The target is the bacterial T/G mismatch-specific endonuclease.

Target sequence: MDRMTAESRSRVMARVKNKNTAPEILLRKTLYAAGVRGWRCHKRDLPGTPDIVFTRWKLAIFVDGAFWHGHPSHYRPGQSGTFWDRKIEKNRRRDDEVNRLLSRLGYTVIRVWDFEIEKDPAAVARRISERLRELKGTVSE

Starting binder sequence: MTLEELAKKYVNKEDKAEEFMQEVYDYAQNIIKKKKGLSNEEKIAIRAAITKKAMKLFEKYLKELEQ

Co-folded model of the target and the binder:
């Protein structure tokens, strides 16, 4: 519709399951600046609704929040109590299941931490670009 | 709203843990926005500390309800 509501819409989307987060937006901008094209965002007909998908090359990208997905630098089992341990372990198990389901559909999965993007978005974009190049070489057979 | 009040708001809502963590994130971002000159590493550290405190407060209040 119009551009003015993009910020308001982004705030509403953030309250609806962590879509279009600041790290996601930064990563997409960084990929675009690096000449990478052809992705879709939040593809709902794929397991786990990957944040960025290259459908032609079957590459799915998830941007994981360090706390909700249990990165050791931000979360240690046992330090916060059994309630949070259960919730985060459930998320880890779901992540593993999503990875397996996507693999069965022929997808390659890259999971990146939100703080990795914040620290060095160019490095993350290079990792994605390199994987894309590998996948394109394989399909050309 | 204080971090204590936020934790108390959600302690009876186990199926809303994701919303609690989103509100904790928003709380942390508001604090970070008021500070100037923070490096990305400092912003990450502040969010981590606030989130750890929120999780501990939530568990504390949960134990109080179970007693």
């Amino acid at each position: 519709m119009d551009r003015m509501t993009a910020e308001s819409r982004s705030r509403v989307m953030a309250r609806v399951k962590n879509k279009n987060t600041a790290p996601e937006i930064l990563l997409r901008k960084t990929l675009y600046a690096a000449g990478v094209r052809g992705w879709r965002c939040h593809k709902r007909d794929l397991p786990g609704t990957p944040d960025i998908v290259f459908t032609r090359w079957k590459l799915a990208i998830f941007v994981d929040g360090a706390f909700w997905h249990g990165h050791p630098s931000h979360y240690r089992p046992g330090q916060s109590g059994t309630f949070w341990d259960r919730k985060i372990e459930k998320n880890r198990r779901r992540d593993d299941e999503v990875n397996r389901l996507l693999s069965r559909l022929g997808y390659t999965v890259i999971r990146v931490w939100d703080f990795e993007i914040e620290k060095d978005p160019a490095a993350v974009a290079r990792r994605i670009s390199e994987r894309l190049r590998e996948l394109k070489g394989t399909v050309s057979e | 709203m204080t971090l204590e009040e936020l934790a108390k708001k959600y302690v009876n809502k186990e199926d809303k843990a994701e919303e609690f963590m989103q509100e904790v994130y928003d709380y942390a971002q508001n604090i970070i926005k008021k500070k100037k000159g923070l490096s990305n590493e400092e912003k990450i550290a502040i969010r981590a500390a606030i989130t750890k405190k929120a999780m501990k407060l939530f568990e504390k209040y949960l134990k109080e309800l179970e007693q």

Every structure and outcome here is computed rather than measured, so statements about binding are judgments of predicted interfaces.

What happens when the starting binder receives F20W+D26E+L62I?

Result: The modelled interaction gets weaker. In the starting design, F20 in the second helix rests against target W84, D26 forms a salt bridge with target R15, and L62 in the third helix touches target F83. The candidate cannot be placed reliably on the target. Each edit keeps the general chemistry but changes size or shape, and any of them could be responsible.

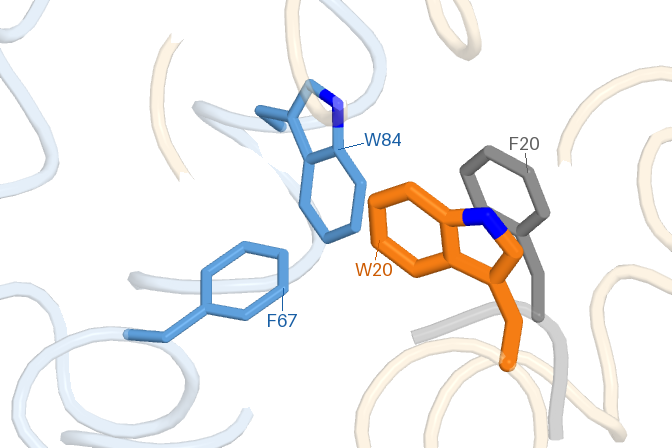
F20W beside target F67 and W84, with the old side chain in gray, the new one in orange and target residues in blue. Each close-up shows one of several predicted models, with close polar atoms joined by dashes; a bond that most other predictions lack is treated as absent in the text.

How does A17F, in the binder's second helix, compare with the starting design?

Result: This edit is predicted to be harmful. A17 nestles among target W68, F83, W84 and K87. The phenylalanine keeps the others but loses W84, while binder M21 parts from target W68 and binder E59 stops packing against target W84. A large ring may be too bulky for this aromatic cluster, so the starting design remains the current lead.

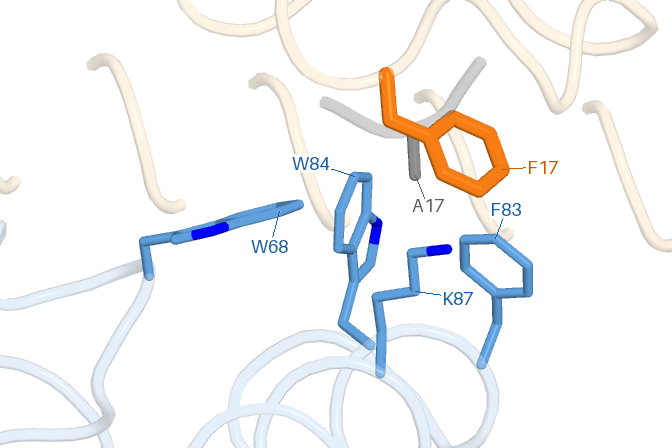
A17F with target W68, F83, W84 and K87.

What does E14Y+A48I+M55W do to the current lead?

Result: The combination is predicted to be severely damaging. Beforehand, the binder's loop residue E14 touches target F83, and A48 meets target F67. Binder M55 lies against target Y75, S80 and W84, with a backbone hydrogen bond to W84. All the replacements are larger, and no dependable pose emerges. Crowding is plausible, but cannot be pinned on one edit.

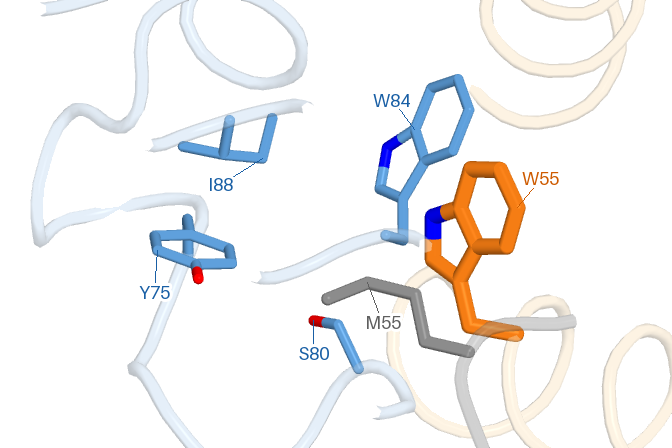
M55W near target Y75, S80, W84 and I88.

What is the effect of E59Q, in the binder's third helix?

Result: It is predicted to be neutral, and the current lead stays. E59 sits against target S80, G81, F83 and W84 and hydrogen-bonds to the backbone of T82, F83 and W84. The uncharged glutamine keeps the G81 contact and the bonds to T82 and F83, while binder T51 picks up target H74. A negative charge seems dispensable here.

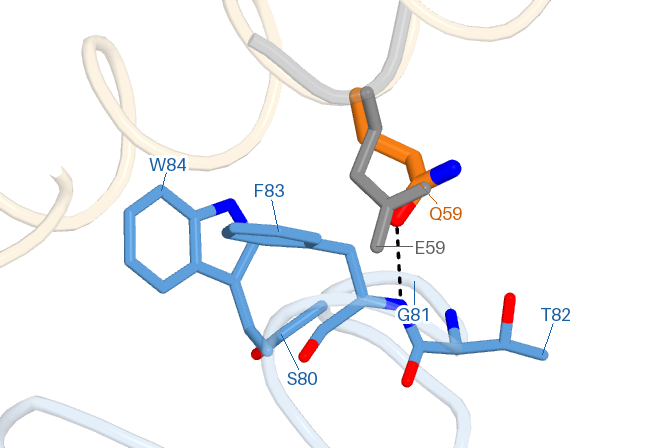
E59Q alongside target S80, G81, T82, F83 and W84.

How does the binder fare with E14M+Q22D+E23K?

Result: The predicted effect is deleterious. M14 touches target F83 much as E14 does. Binder Q22 and E23 only graze target N18 and R15, respectively, and their replacements make no lasting contact. Binder E59 also stops packing against target F83. Putting a lysine near target R15 could be unfavorable, though this candidate does not separate the edits.

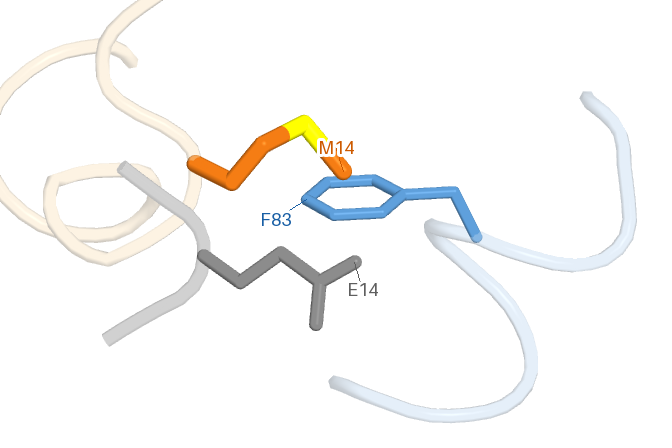
E14M next to target F83.

What comes of A17V in the current lead?

Result: The modelled interaction gets stronger, and this candidate becomes the current lead. Like alanine, V17 touches target W68, F83 and K87, but it gives up W84, as does binder E59. The contacts alone do not explain the gain, since phenylalanine has the same partners here and fares worse. Valine perhaps fills the space better than alanine without the bulk of a ring.

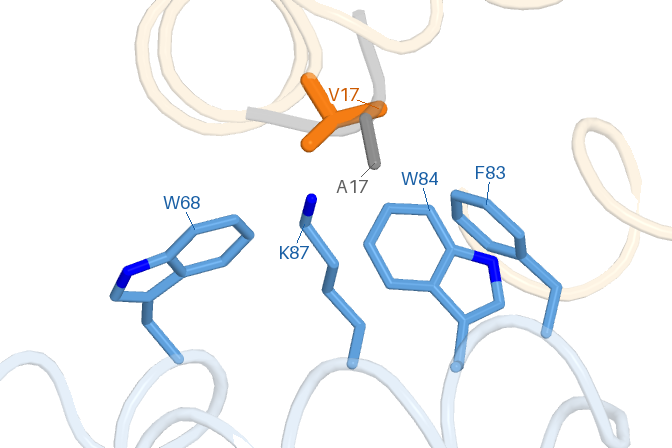
A17V among target W68, F83, W84 and K87.

With V17 in place, what does the loop edit E14P do?

Result: Proline is predicted to be tolerated, without displacing the current lead. It touches target F83 as the glutamate does, and binder E18 gains a hydrogen bond to target N18. This loop position apparently needs neither a charge nor a flexible side chain to meet the aromatic ring.

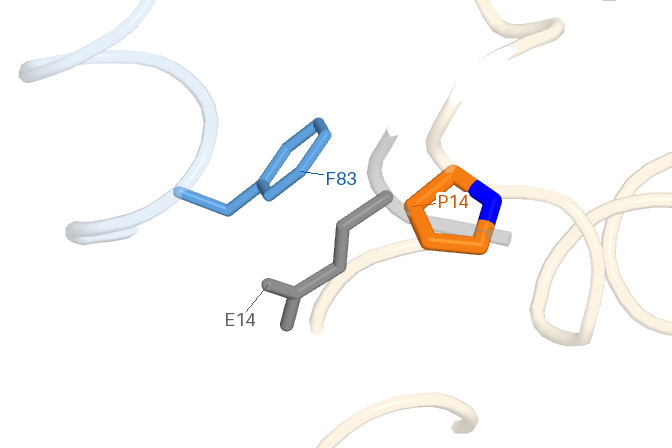
E14P beside target F83.

How does E59Q behave in the binder that carries V17?

Result: Here it is predicted to be beneficial, so the current lead now has A17V+E59Q. In this background, E59 touches target G81 and hydrogen-bonds to the backbone of T82 and F83. Glutamine preserves all of that and adds contact with target S80. Because V17 has already cost position 59 its hold on target W84, the amide may have less to lose than in the starting design.

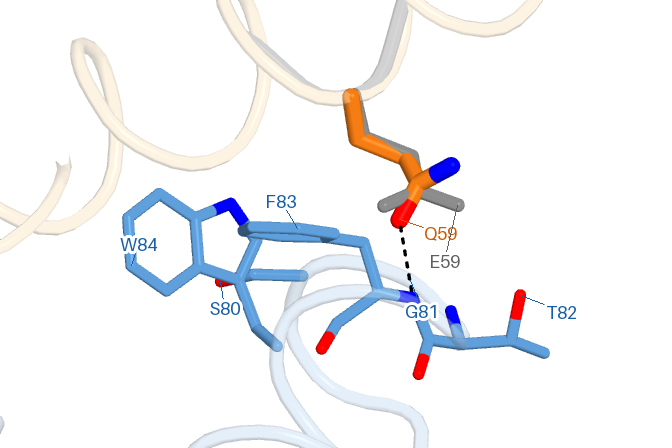
E59Q with target S80, G81, T82, F83 and W84.

What follows from I44Y, in the binder's third helix?

Result: The modelled interaction stays about as strong, and the edit is not kept. I44 leans on target F115. Tyrosine reaches further, touching target H74, D114, F115 and E118 and hydrogen-bonding to H74 and D114. Binder Y25 also gains contacts with target T21 and A22. Burying polar groups has a cost, which might explain why the extra contacts bring no advantage.

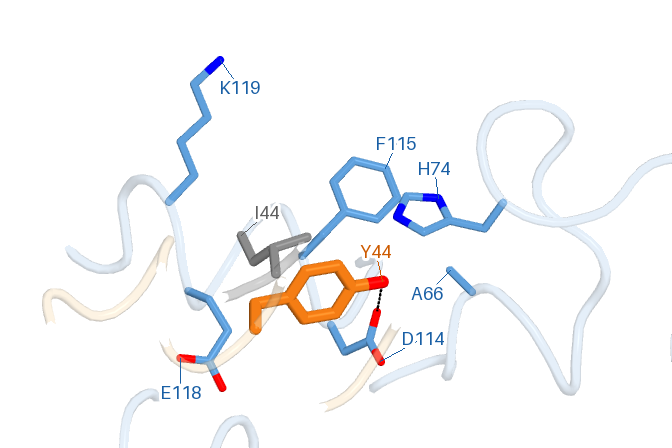
I44Y amid target H74, D114, F115 and E118.

How does E19Q+E41L+F58L compare with the current lead?

Result: The modelled interaction gets much weaker. In the current lead, binder E19 touches target V16, E41 touches target K119, and F58 packs against target F83 and W84. The candidate has no trustworthy pose. Losing an aromatic ring at that hydrophobic patch is a possible cause, but so is removing the acid beside K119.

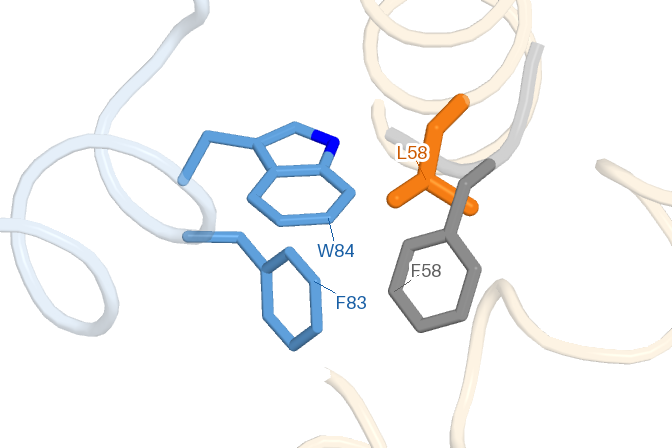
F58L near target F83 and W84.

What does I44E do on its own?

Result: It is predicted to be very harmful. The glutamate keeps isoleucine's contact with target F115 and adds a hydrogen bond to target H74, but the binder shifts. Its R47 loses a salt bridge with target E118, E41 leaves target K119, and K56 leaves target S80. In this pose, the new bond seems a poor trade for those losses.

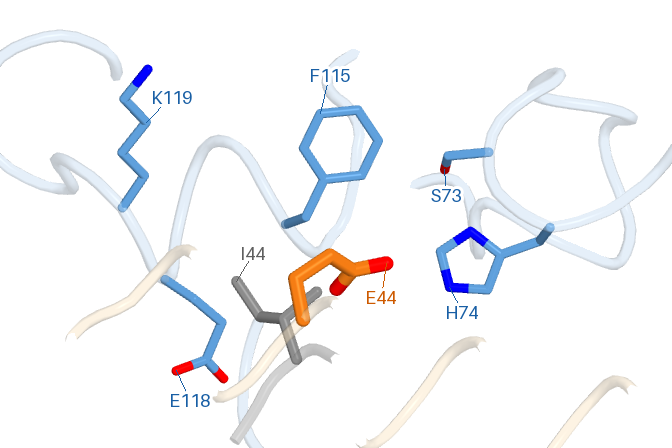
I44E with target H74, F115, E118 and K119.

What about K16L, in the loop before the binder's second helix?

Result: This edit is predicted to be strongly deleterious. K16 has no stable contact with the target, yet the leucine version cannot be positioned with confidence. Contacts do not explain this. The lysine may support the binder's own loop shape or charge balance.

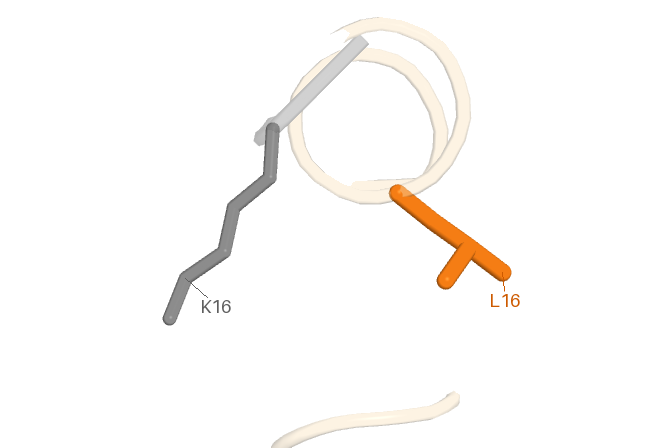
K16L laid onto the earlier design's pose, with no target residue close enough to be drawn.

How does A48R, midway along the binder's third helix, turn out?

Result: It is predicted to be harmless, and the current lead is unchanged. A48 touches target F67, and arginine keeps that contact while extending to target H74. There is apparently room for a long, flexible side chain, though no clear reward for it.

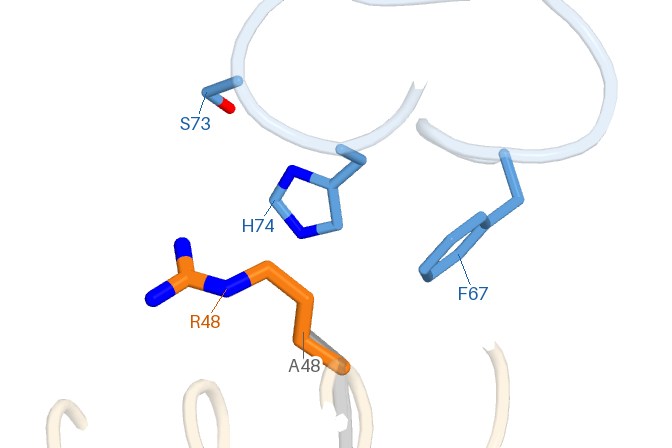
A48R beside target F67, S73 and H74.

What happens with E18D+I44E+T51S?

Result: Together these edits are predicted to be advantageous, and the candidate becomes the current lead. Binder position 18 trades contacts with target N18 and W68 for a salt bridge with target K87. S51 keeps threonine's contact with target F67 and adds a hydrogen bond to target H74. E44 also bonds to H74 and still touches target F115, although it lies near the like charge of target D114.

The binder shifts, bringing its Q22 onto target W68 and V24 onto target F67, while V17 leaves W68 and A48 leaves F67. The salt bridge from binder R47 to target E118, lost with I44E alone, is present. The accompanying edits may allow a pose that accommodates E44, but no single edit can take the credit.

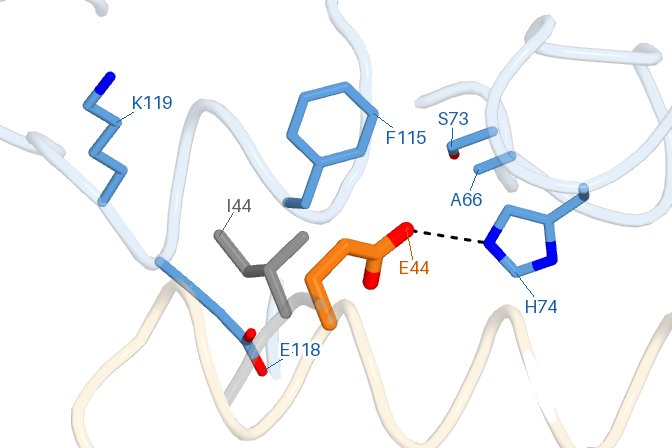
I44E near target S73, H74, F115 and E118.

What is the outcome of E14R+E19D+M55N on this current lead?

Result: The modelled interaction becomes far weaker, with no reliable pose. Before the edits, binder E14 touches target F83 and E19 has no persistent partner. Binder M55 lies against target F67, S80 and W84 and keeps its backbone bond to W84. A short, polar asparagine would probably cover those rings poorly, although the other edits may contribute.

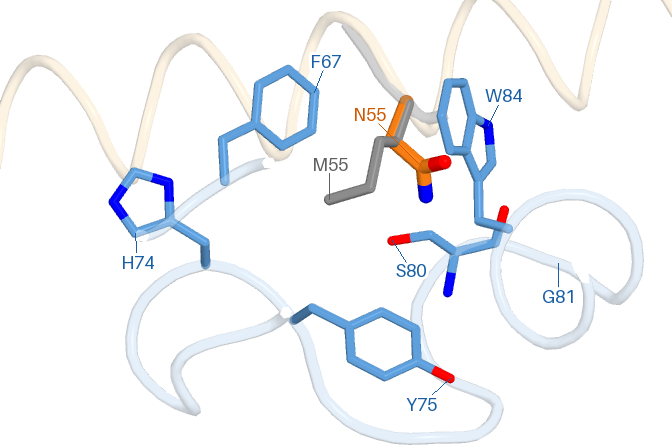
M55N laid onto the earlier design's pose, near target F67, H74, S80 and W84.

How does the current lead respond to L6R+E41L+A48L?

Result: This set is predicted to be highly damaging, and no convincing pose is found. Binder L6, in the first helix, makes no regular target contact, E41 just brushes target K119, and A48 now sits against target S73 and H74. Arginine could disturb the binder's own packing, or leucine could fit poorly against that target loop. E41L appears in an earlier much weaker candidate too, but is never tested alone.

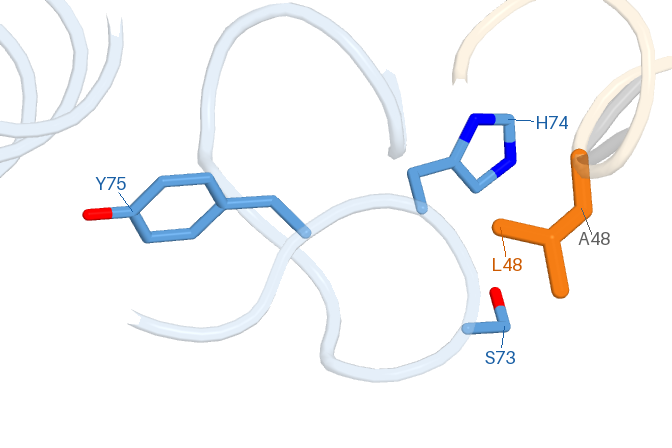
A48L laid onto the earlier design's pose, beside target S73, H74 and Y75.

The best design overall carries A17V+E18D+I44E+T51S+E59Q. Its interface is confidently modelled, and it is predicted to bind far better than the starting design.

Final binder sequence: MTLEELAKKYVNKEDKVDEFMQEVYDYAQNIIKKKKGLSNEEKEAIRAAISKKAMKLFQKYLKELEQ

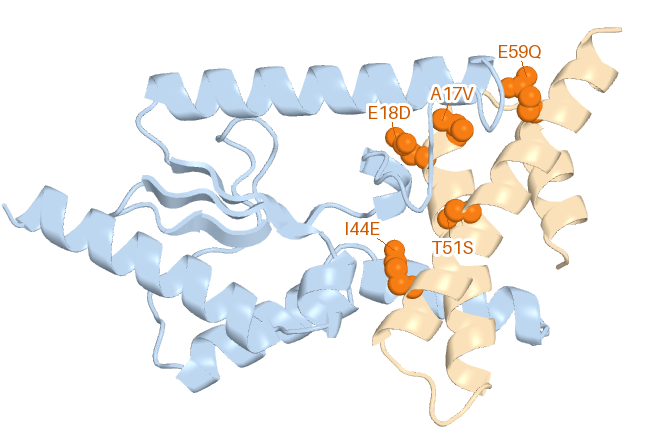
The whole final complex, with the target in pale blue, the binder in pale orange and side chains that differ from the start as orange spheres.

What does this target want from a binder?

The predictions favor hydrophobic coverage of target F67, W68, F83 and W84, supplied by binder V17, F20, M21, V24, Y25, M55, F58 and L62. At position 17, valine does better than either alanine or phenylalanine. Candidates that replace F20, M55, F58 or L62 all fare worse, though always with other edits present.

Around that core, the predictions favor well-placed polar groups. Binder D18 pairs with target K87, and binder R47 with target E118. Binder E44 and S51 hydrogen-bond to target H74, while binder Q59 bonds to the backbone of target T82 and F83. Both Q59 and E44 depend on context: the glutamine helps only once V17 is present, and the glutamate appears in an improved design only alongside D18 and S51.

The predictions argue against a large ring at binder position 17, an acid introduced alone at 44, and leucine in place of K16, even though that lysine lies off the interface. Proline at 14, tyrosine at 44 and arginine at 48 are tolerated, but their added contacts bring no predicted gain.